Scientist: The surface this nanobody covers is a largely helical patch of a PORR domain-containing protein from Glycine subgen. Soja, with hydrophobic side chains flanked by charged ones.

The target sequence is: MLNTRVDKLHTKVLFMQELGFLYEKALRACARLPAIFGYDVENNLWPKFVYLVKEMERDLEELNRFPQYFGFSLKERIVPRHLHLKERGVRIPLNRMLMWGNEKFYAKWK

The starting nanobody is: QVQLQESGGGLVQAGGSLRLSCAASGIIFANAILAWYRQTPGKQRERIAIIGIKGRTLYVDSVKGRFTISRDDAKNTMYLQMNSLIPEDTAVYYCNLFQIVNGKTIDFWGRGTQVTVSS

This is the structural model for those sequences.
């Protein structure tokens, strides 16, 4: 019981290192998104990482600057907004893409 | 110079199997994320399978349960086992190697191998 939270932290830090984060950056990313301990690696974090680097073609450094990326829904926010911006030839930082609610985001990027 | 070479494509009857291979030279496989893509004429290239540095996989629904991606880092080779093939699997299949170096992403692509599934 006492080691369960440490095991979850270790698991998520190892996952971040698998993605190419240095240990210190992996720790900081997990600290900035504590909810990450509740996210499944196989069915949540991994698909989000793959979408970021392979579909959105973003560098790992963008994820380092905004680890909260993992906290957003792939289906309901990340994918629809990426496609919306892509249709308009627009590329913005992840925080500007994801932090706003739908009404404000779609009003800005008509 | 990095080179990726696909092999194992060809003509196969529906229900059959093929095993694709991708061999790399000029690069160390062990620190790379590897993927298979396919493309039919007039459509965008589709990522169908991906395998991480530690063997973590992801598949699109249309191939899940029929295709298996694997890696042999000692041989600098990746595989795609394709079972229960259907005519819709007909495409050019591309090997993709993806590395992250100093926070920057670097992609390498093979030249592709044709897979044709006849009825």
């Amino acid at each position: 019981m006492l080691n369960t939270r440490v095991d979850k932290l270790h698991t998520k830090v190892l996952f971040m290192q698998e993605l190419g984060f240095l240990y210190e950056k992996a720790l900081r990313a997990c600290a900035r998104l504590p909810a990450i301990f509740g996210y499944d690696v196989e069915n949540n974090l991994w698909p989000k990482f793959v979408y970021l680097v392979k579909e959105m073609e973003r560098d790992l450094e963008e994820l380092n600057r905004f680890p909260q990326y993992f906290g957003f829904s792939l289906k309901e926010r990340i994918v629809p907004r990426h496609l919306h911006l892509k249709e308009r030839g627009v590329r913005i930082p992840l925080n500007r893409m994801l932090m706003w609610g739908n009404e404000k985001f779609y009003a800005k990027w008509k | 110079q990095v080179q990726l070479q696909e092999s194992g494509g060809g003509l196969v009857q529906a229900g059959g199997s093929l095993r694709l291979s991708c061999a790399a030279s000029g690069i160390i496989f062990a620190n790379a994320i590897l993927a298979w893509y396919r493309q039919t004429p007039g459509k965008q290239r589709e990522r169908i399978a991906i395998i991480g540095i530690k063997g973590r996989t992801l598949y699109v629904d249309s191939v899940k349960g029929r295709f298996t991606i694997s890696r042999d880092d000692a041989k600098n080779t990746m595989y795609l086992q394709m079972n229960s093939l259907i005519p819709e699997d007909t495409a050019v299949y591309y090997c993709n190697l993806f590395q992250i170096v100093n926070g920057k992403t670097i992609d390498f692509w093979g030249r592709g191998t044709q897979v044709t599934v006849s009825s």

How do they meet?

Colleague: All structures and outcomes here are computed rather than measured, with each swap's effect inferred from a predicted interface. Numbering runs sequentially along each chain. CDR2 lies against target Glu18, Glu42, Trp46 and Val50, while CDR1 reaches target Phe49. CDR3 covers target Val53, Lys54, Asp59 and Leu60.

Scientist: The first step is p.Ile53Lys in CDR2, where the isoleucine only grazes target Glu18. What happens?

Colleague: The swap is expected to enhance affinity, and this variant becomes the current lead. Lysine also only grazes Glu18, so contacts don't explain the gain, though a positive charge near that acid may help.

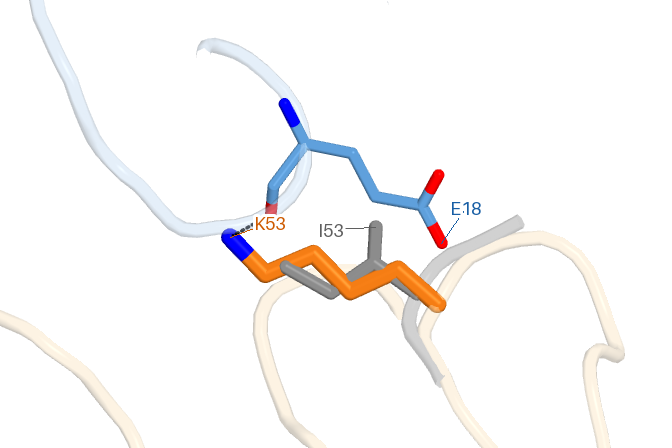
The p.Ile53Lys swap beside target Glu18, with the old side chain gray, the new one orange and the target residue blue. Here and below, any dashes link polar atoms that lie close in one sampled model; the discussion ignores those that don't recur across predictions.

Scientist: What about p.Val101Ile, p.Gly103Leu and p.Lys104Arg in CDR3? Val101 has no lasting contact, Gly103 shares a backbone hydrogen bond with target Leu60, and Lys104 forms a salt bridge with target Asp59.

Colleague: Together they outperform the current lead in silico, and all are kept. Ile101 stays uninvolved and Arg104 retains the bridge. Leu103 rests against target Phe21, Leu60, Glu61 and Asn64, with backbone bonds to Leu60 and Glu61. Filling space that glycine leaves empty is a plausible reason, but no swap is isolated.

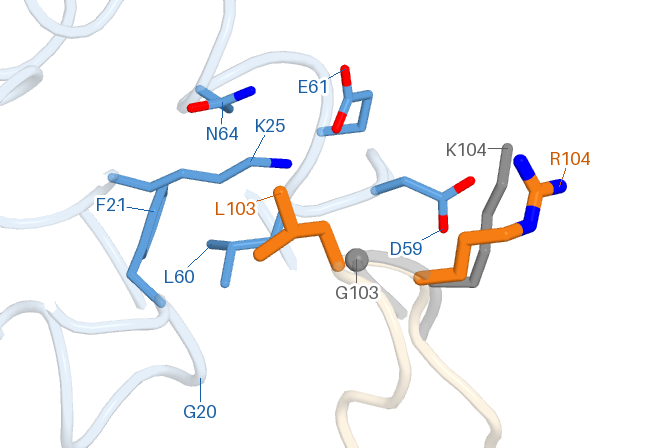
The p.Gly103Leu and p.Lys104Arg swaps with target Phe21, Asp59, Leu60, Glu61 and Asn64.

Scientist: Next come p.Lys53Val, p.Arg56Asn and p.Asp107Glu. Binder Lys53 now hydrogen-bonds to the backbone of target Glu18. Arg56, in CDR2, touches target Val41 and Trp46 and forms salt bridges with Glu18 and Glu42, while Asp107, in CDR3, pairs with target Lys54.

Colleague: This set is predicted to be severely damaging and is dropped. Glu107 keeps its salt bridge, but Val53 merely brushes target Glu18 and Asn56 reaches only target Trp46. Framework contacts with target Val50 and Lys54 also disappear. Lost charge pairing in CDR2 probably matters, though the blame cannot be apportioned.

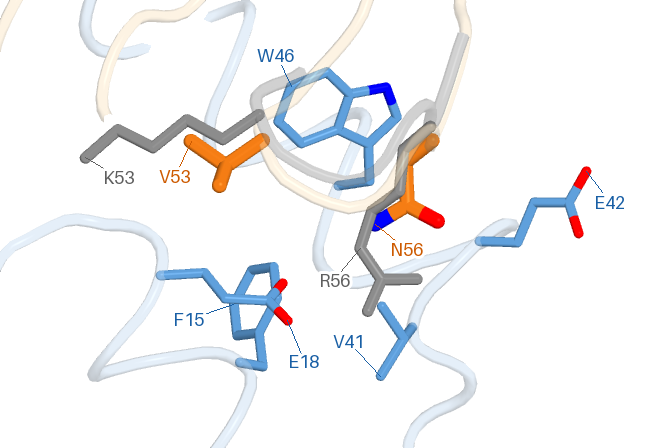
The p.Arg56Asn and p.Lys53Val swaps with target Glu18, Val41, Glu42 and Trp46.

Scientist: And p.Lys53His, p.Lys54Asn and p.Leu103Phe? Both CDR2 lysines contact target Glu18, and binder Leu103 sits by target Phe21 and Leu60.

Colleague: The combination underperforms badly in silico, so the current lead stands. His53 and Asn54 both touch target Glu18, Asn54 with a hydrogen bond, and Phe103 adds target Lys25. The contacts hardly explain such a fall. Removing positive charge near Glu18, along with the bond to its backbone, may contribute.

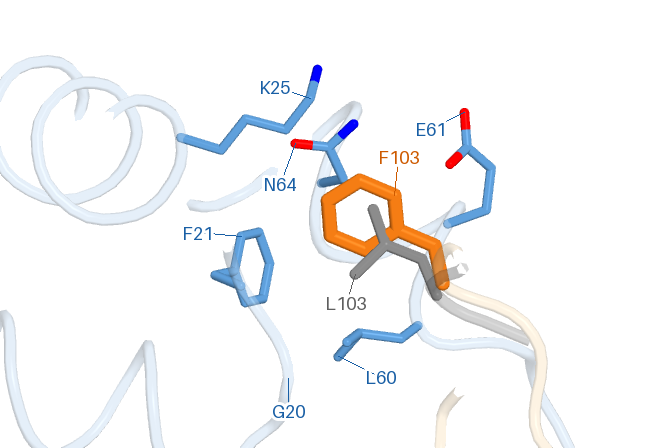
The p.Leu103Phe swap with target Phe21, Lys25, Leu60, Glu61 and Asn64.

Scientist: What does p.Ala30Arg do, at a CDR1 position with no regular target contact?

Colleague: Predicted affinity is essentially unchanged, and alanine stays. Arginine finds no stable partner either, so extra charge here seems to offer little.

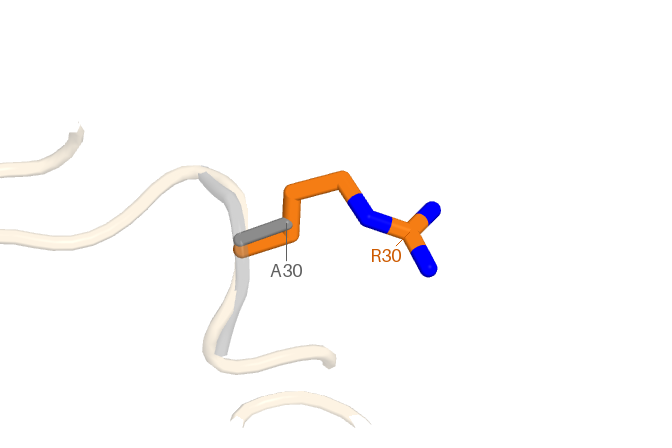
The p.Ala30Arg swap, with no target residue near enough to draw.

Scientist: How about p.Lys54Val, where the binder's lysine leans on target Glu18?

Colleague: It is predicted to be tolerated, without a gain, and is not adopted. Valine touches Glu18 too, suggesting that this particular charge is dispensable.

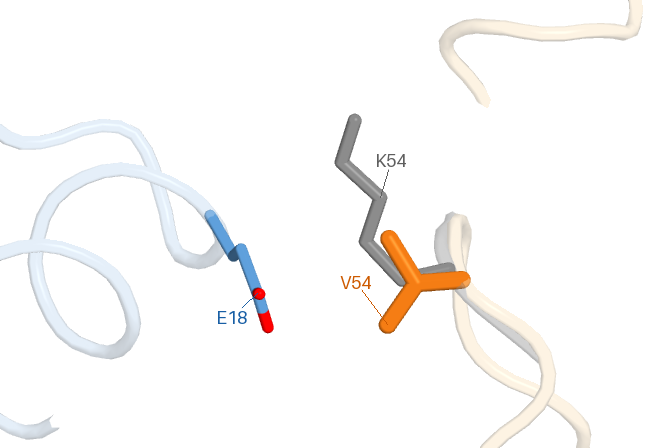
The p.Lys54Val swap beside target Glu18.

Scientist: Another step combines p.Ile50Leu, p.Arg56Gly and p.Ile100Leu. Ile50, in CDR2, touches target Val50 and Lys54, Arg56 bridges target Glu18 and Glu42, and Ile100, in CDR3, meets target Phe49 and Leu60.

Colleague: These are expected to reduce affinity sharply, and none is kept. The nanobody cannot be placed reliably, so its new contacts are unknown. Glycine cannot supply arginine's salt bridges, which is a plausible cause, but either leucine could also contribute.

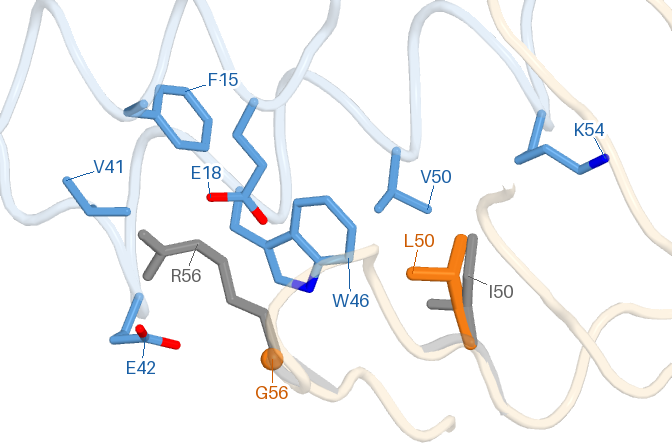
The p.Arg56Gly and p.Ile50Leu swaps laid onto the earlier design's pose, with target Glu18, Glu42, Trp46, Val50 and Lys54.

Scientist: What of p.Thr105His in CDR3? The threonine touches target Val53 and hydrogen-bonds to target Asp59, including through its backbone.

Colleague: The swap is computed to be neutral, so threonine remains. Histidine gives up Val53 but lies against Asp59 and preserves the hydrogen bonding, which may be enough.

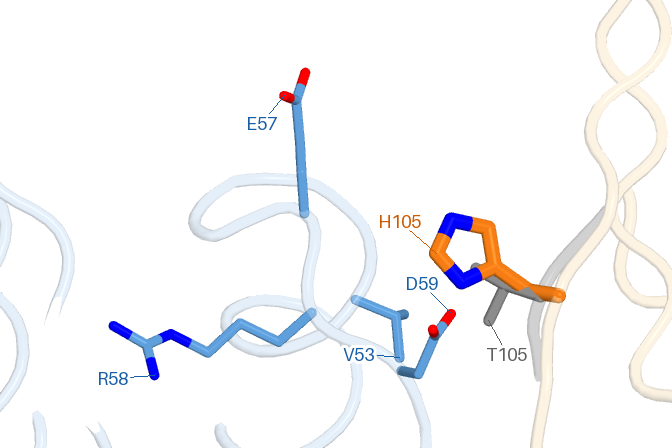
The p.Thr105His swap with target Val53, Glu57, Arg58 and Asp59.

Scientist: And p.Ile33Phe in CDR1, where isoleucine contacts target Phe49?

Colleague: That is computed to be favorable and joins the current lead. Phe33 reaches target Leu19 and Trp46 as well as Phe49. Other contacts shift: binder Ile50 trades target Lys54 for Trp46, and binder Ile100 leaves target Phe49. The larger side chain probably covers this hydrophobic patch more fully.

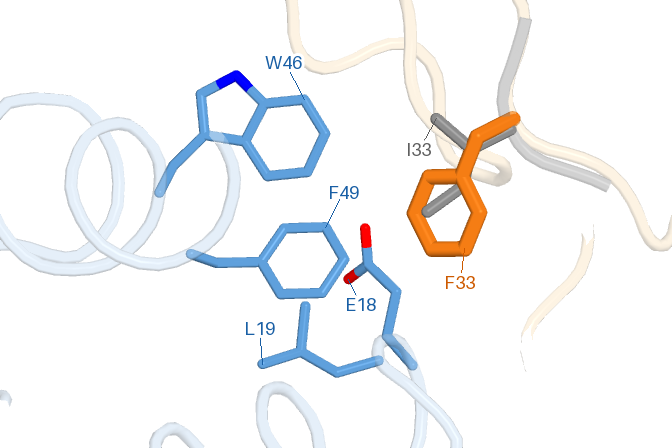
The p.Ile33Phe swap with target Leu19, Trp46 and Phe49.

Scientist: What about p.Gly52Trp in CDR2, where glycine just skims target Trp46?

Colleague: It is computed to be strongly unfavorable, so glycine stays. Tryptophan contacts target Glu18 and Trp46, but binder Lys53 loses its bond to the Glu18 backbone, Phe33 loses target Leu19, and framework Arg47 loses target Lys54. The bulky ring likely wedges its neighbors out of position.

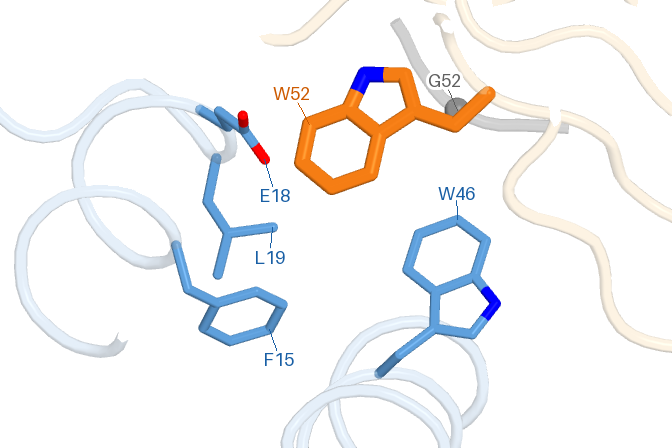
The p.Gly52Trp swap with target Phe15, Glu18, Leu19 and Trp46.

Scientist: Then there is p.Ile50His, replacing a residue that now rests on target Trp46 and Val50.

Colleague: This variant underperforms in silico and is set aside. Histidine touches target Val50 and Lys54 but loses Trp46, and binder Arg56 fits less closely against target Glu18. A polar ring probably suits this hydrophobic spot less well.

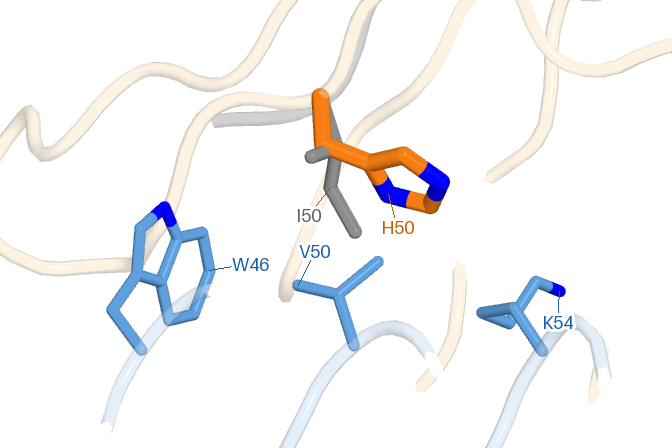
The p.Ile50His swap with target Trp46, Val50 and Lys54.

Scientist: How does p.Phe33Met fare, given that phenylalanine spans target Leu19, Trp46 and Phe49?

Colleague: It performs about equally in silico, and phenylalanine is retained. Methionine reaches the same residues, so hydrophobic reach seems more important here than an aromatic ring.

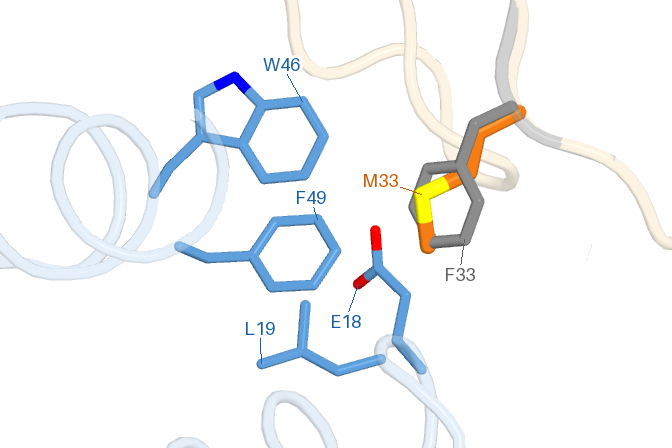
The p.Phe33Met swap with target Leu19, Trp46 and Phe49.

Scientist: What about p.Lys54Asn alone? That binder lysine still lies against target Glu18.

Colleague: Affinity is expected to hold steady, and the current lead is unchanged. Asparagine touches Glu18 and hydrogen-bonds to it. This swap alone therefore seems unlikely to explain the earlier fall with His53 and Phe103, although the background now differs.

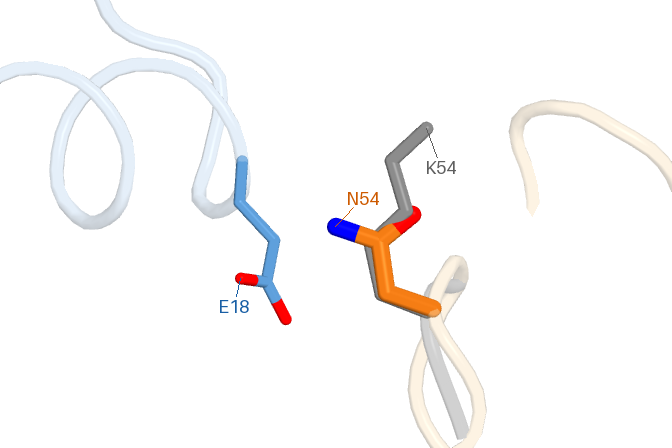
The p.Lys54Asn swap beside target Glu18.

Scientist: And p.Ile50Val, shortening the side chain over target Trp46 and Val50?

Colleague: Valine is predicted to be tolerated but no better, so isoleucine stays. Both contacts survive. Unlike histidine, valine keeps the branched, nonpolar character that this spot appears to prefer.

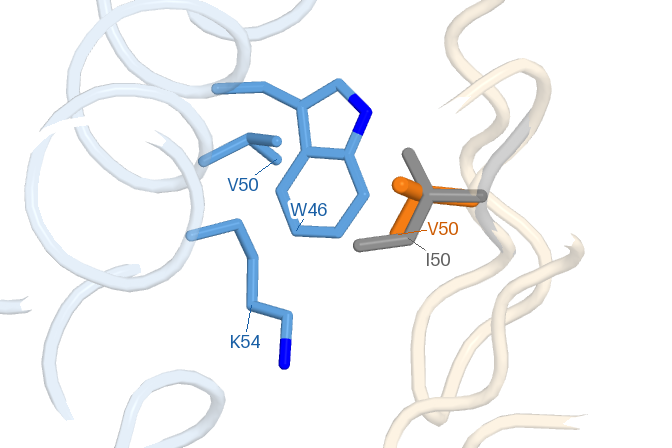
The p.Ile50Val swap with target Trp46, Val50 and Lys54.

Scientist: The next step, p.Arg104Lys, restores the starting residue. The arginine currently touches target Asp59 without a salt bridge.

Colleague: The computed effect is negligible, and arginine is kept. Lysine makes the same contact. That suggests the earlier CDR3 gain owes more to Leu103 or Ile101, with the contacts pointing toward Leu103.

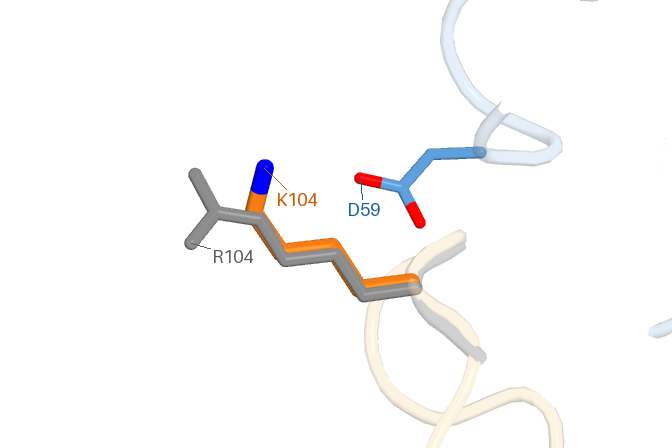
The p.Arg104Lys swap beside target Asp59.

Scientist: What does p.Leu103Tyr do? The leucine meets target Phe21, Leu60, Glu61 and Asn64.

Colleague: It roughly matches the current lead in silico and is not carried forward. Tyrosine preserves those contacts and the backbone bonds, adding target Lys25 and a hydrogen bond to the backbone of target Leu22, while binder Phe33 loses target Leu19. There appears to be room for a ring, but no net benefit.

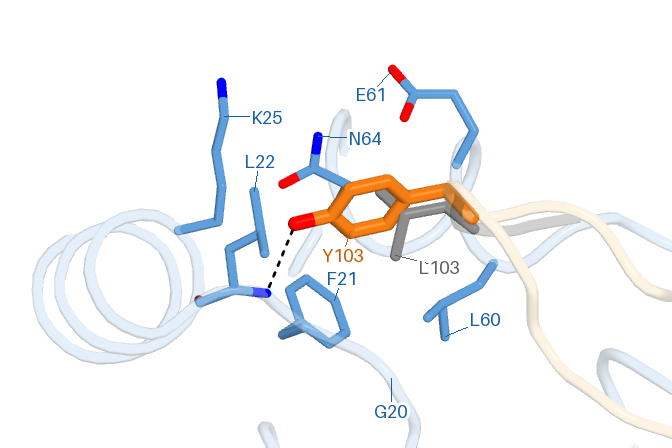
The p.Leu103Tyr swap with target Phe21, Leu22, Lys25, Leu60, Glu61 and Asn64.

Scientist: What about p.Ala30Gly, p.Phe33Ile and p.Leu58Glu? Ala30 has no settled contact, Phe33 covers target Leu19, Trp46 and Phe49, and Leu58, in CDR2, sits on target Pro47 and Val50.

Colleague: The set is predicted to be highly damaging and is discarded. Gly30 remains uninvolved, Ile33 keeps only target Phe49, and Glu58 keeps only target Pro47. Binder Ile50 also loses target Trp46, and Lys53 loses its bond to target Glu18. Undoing the gain at position 33 and placing a charge on a nonpolar surface may both hurt, but their shares are unknown.

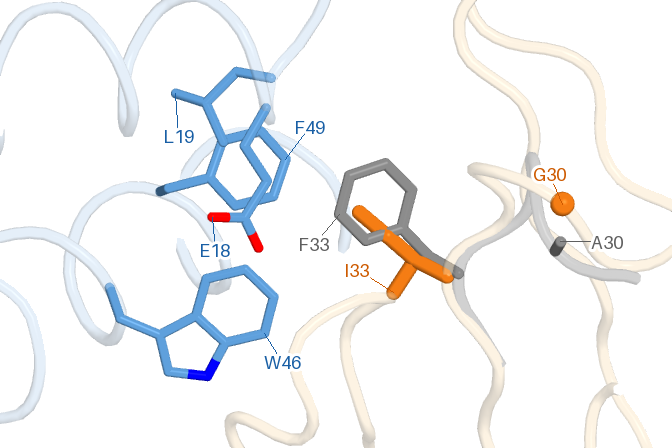
The p.Phe33Ile and p.Ala30Gly swaps with target Leu19, Trp46 and Phe49.

Scientist: Which design comes out best overall?

Colleague: The one carrying p.Ile33Phe, p.Ile53Lys, p.Val101Ile, p.Gly103Leu and p.Lys104Arg. It far outperforms the starting nanobody in silico, and its interface is predicted with confidence.

Its sequence is: QVQLQESGGGLVQAGGSLRLSCAASGIIFANAFLAWYRQTPGKQRERIAIIGKKGRTLYVDSVKGRFTISRDDAKNTMYLQMNSLIPEDTAVYYCNLFQIINLRTIDFWGRGTQVTVSS

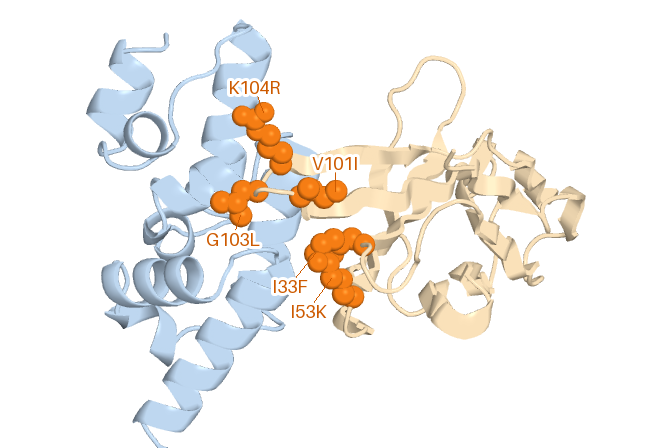
The whole final complex, with the target pale blue, the binder pale orange and side chains that differ from the start as orange spheres.

Scientist: So what does this target want from a binder?

Colleague: The predictions favor hydrophobic cover over target Trp46, Phe49 and Val50, with phenylalanine or methionine at binder position 33 and isoleucine or valine at 50. Binder Leu58 extends that cover, though it is never changed alone. Toward target Glu18 and Glu42, they favor positive side chains, namely Lys53 and Arg56, with the case for arginine resting on its contacts and on combined swaps.

In CDR3, they favor leucine or tyrosine at 103, beside target Phe21 and bonded through the backbone to target Leu60 and Glu61. The best design also surrounds target Lys54 with binder Tyr37, Arg47, Asn96, Phe98 and Asp107. Binder positions 30, 54, 104 and 105 accept the single swaps tried, without gain.

The predictions argue against tryptophan's bulk at binder position 52, histidine at 50, and combinations that strip positive charge from CDR2 or thin its hydrophobic cover. A larger side chain with extra contacts does not by itself improve predicted affinity.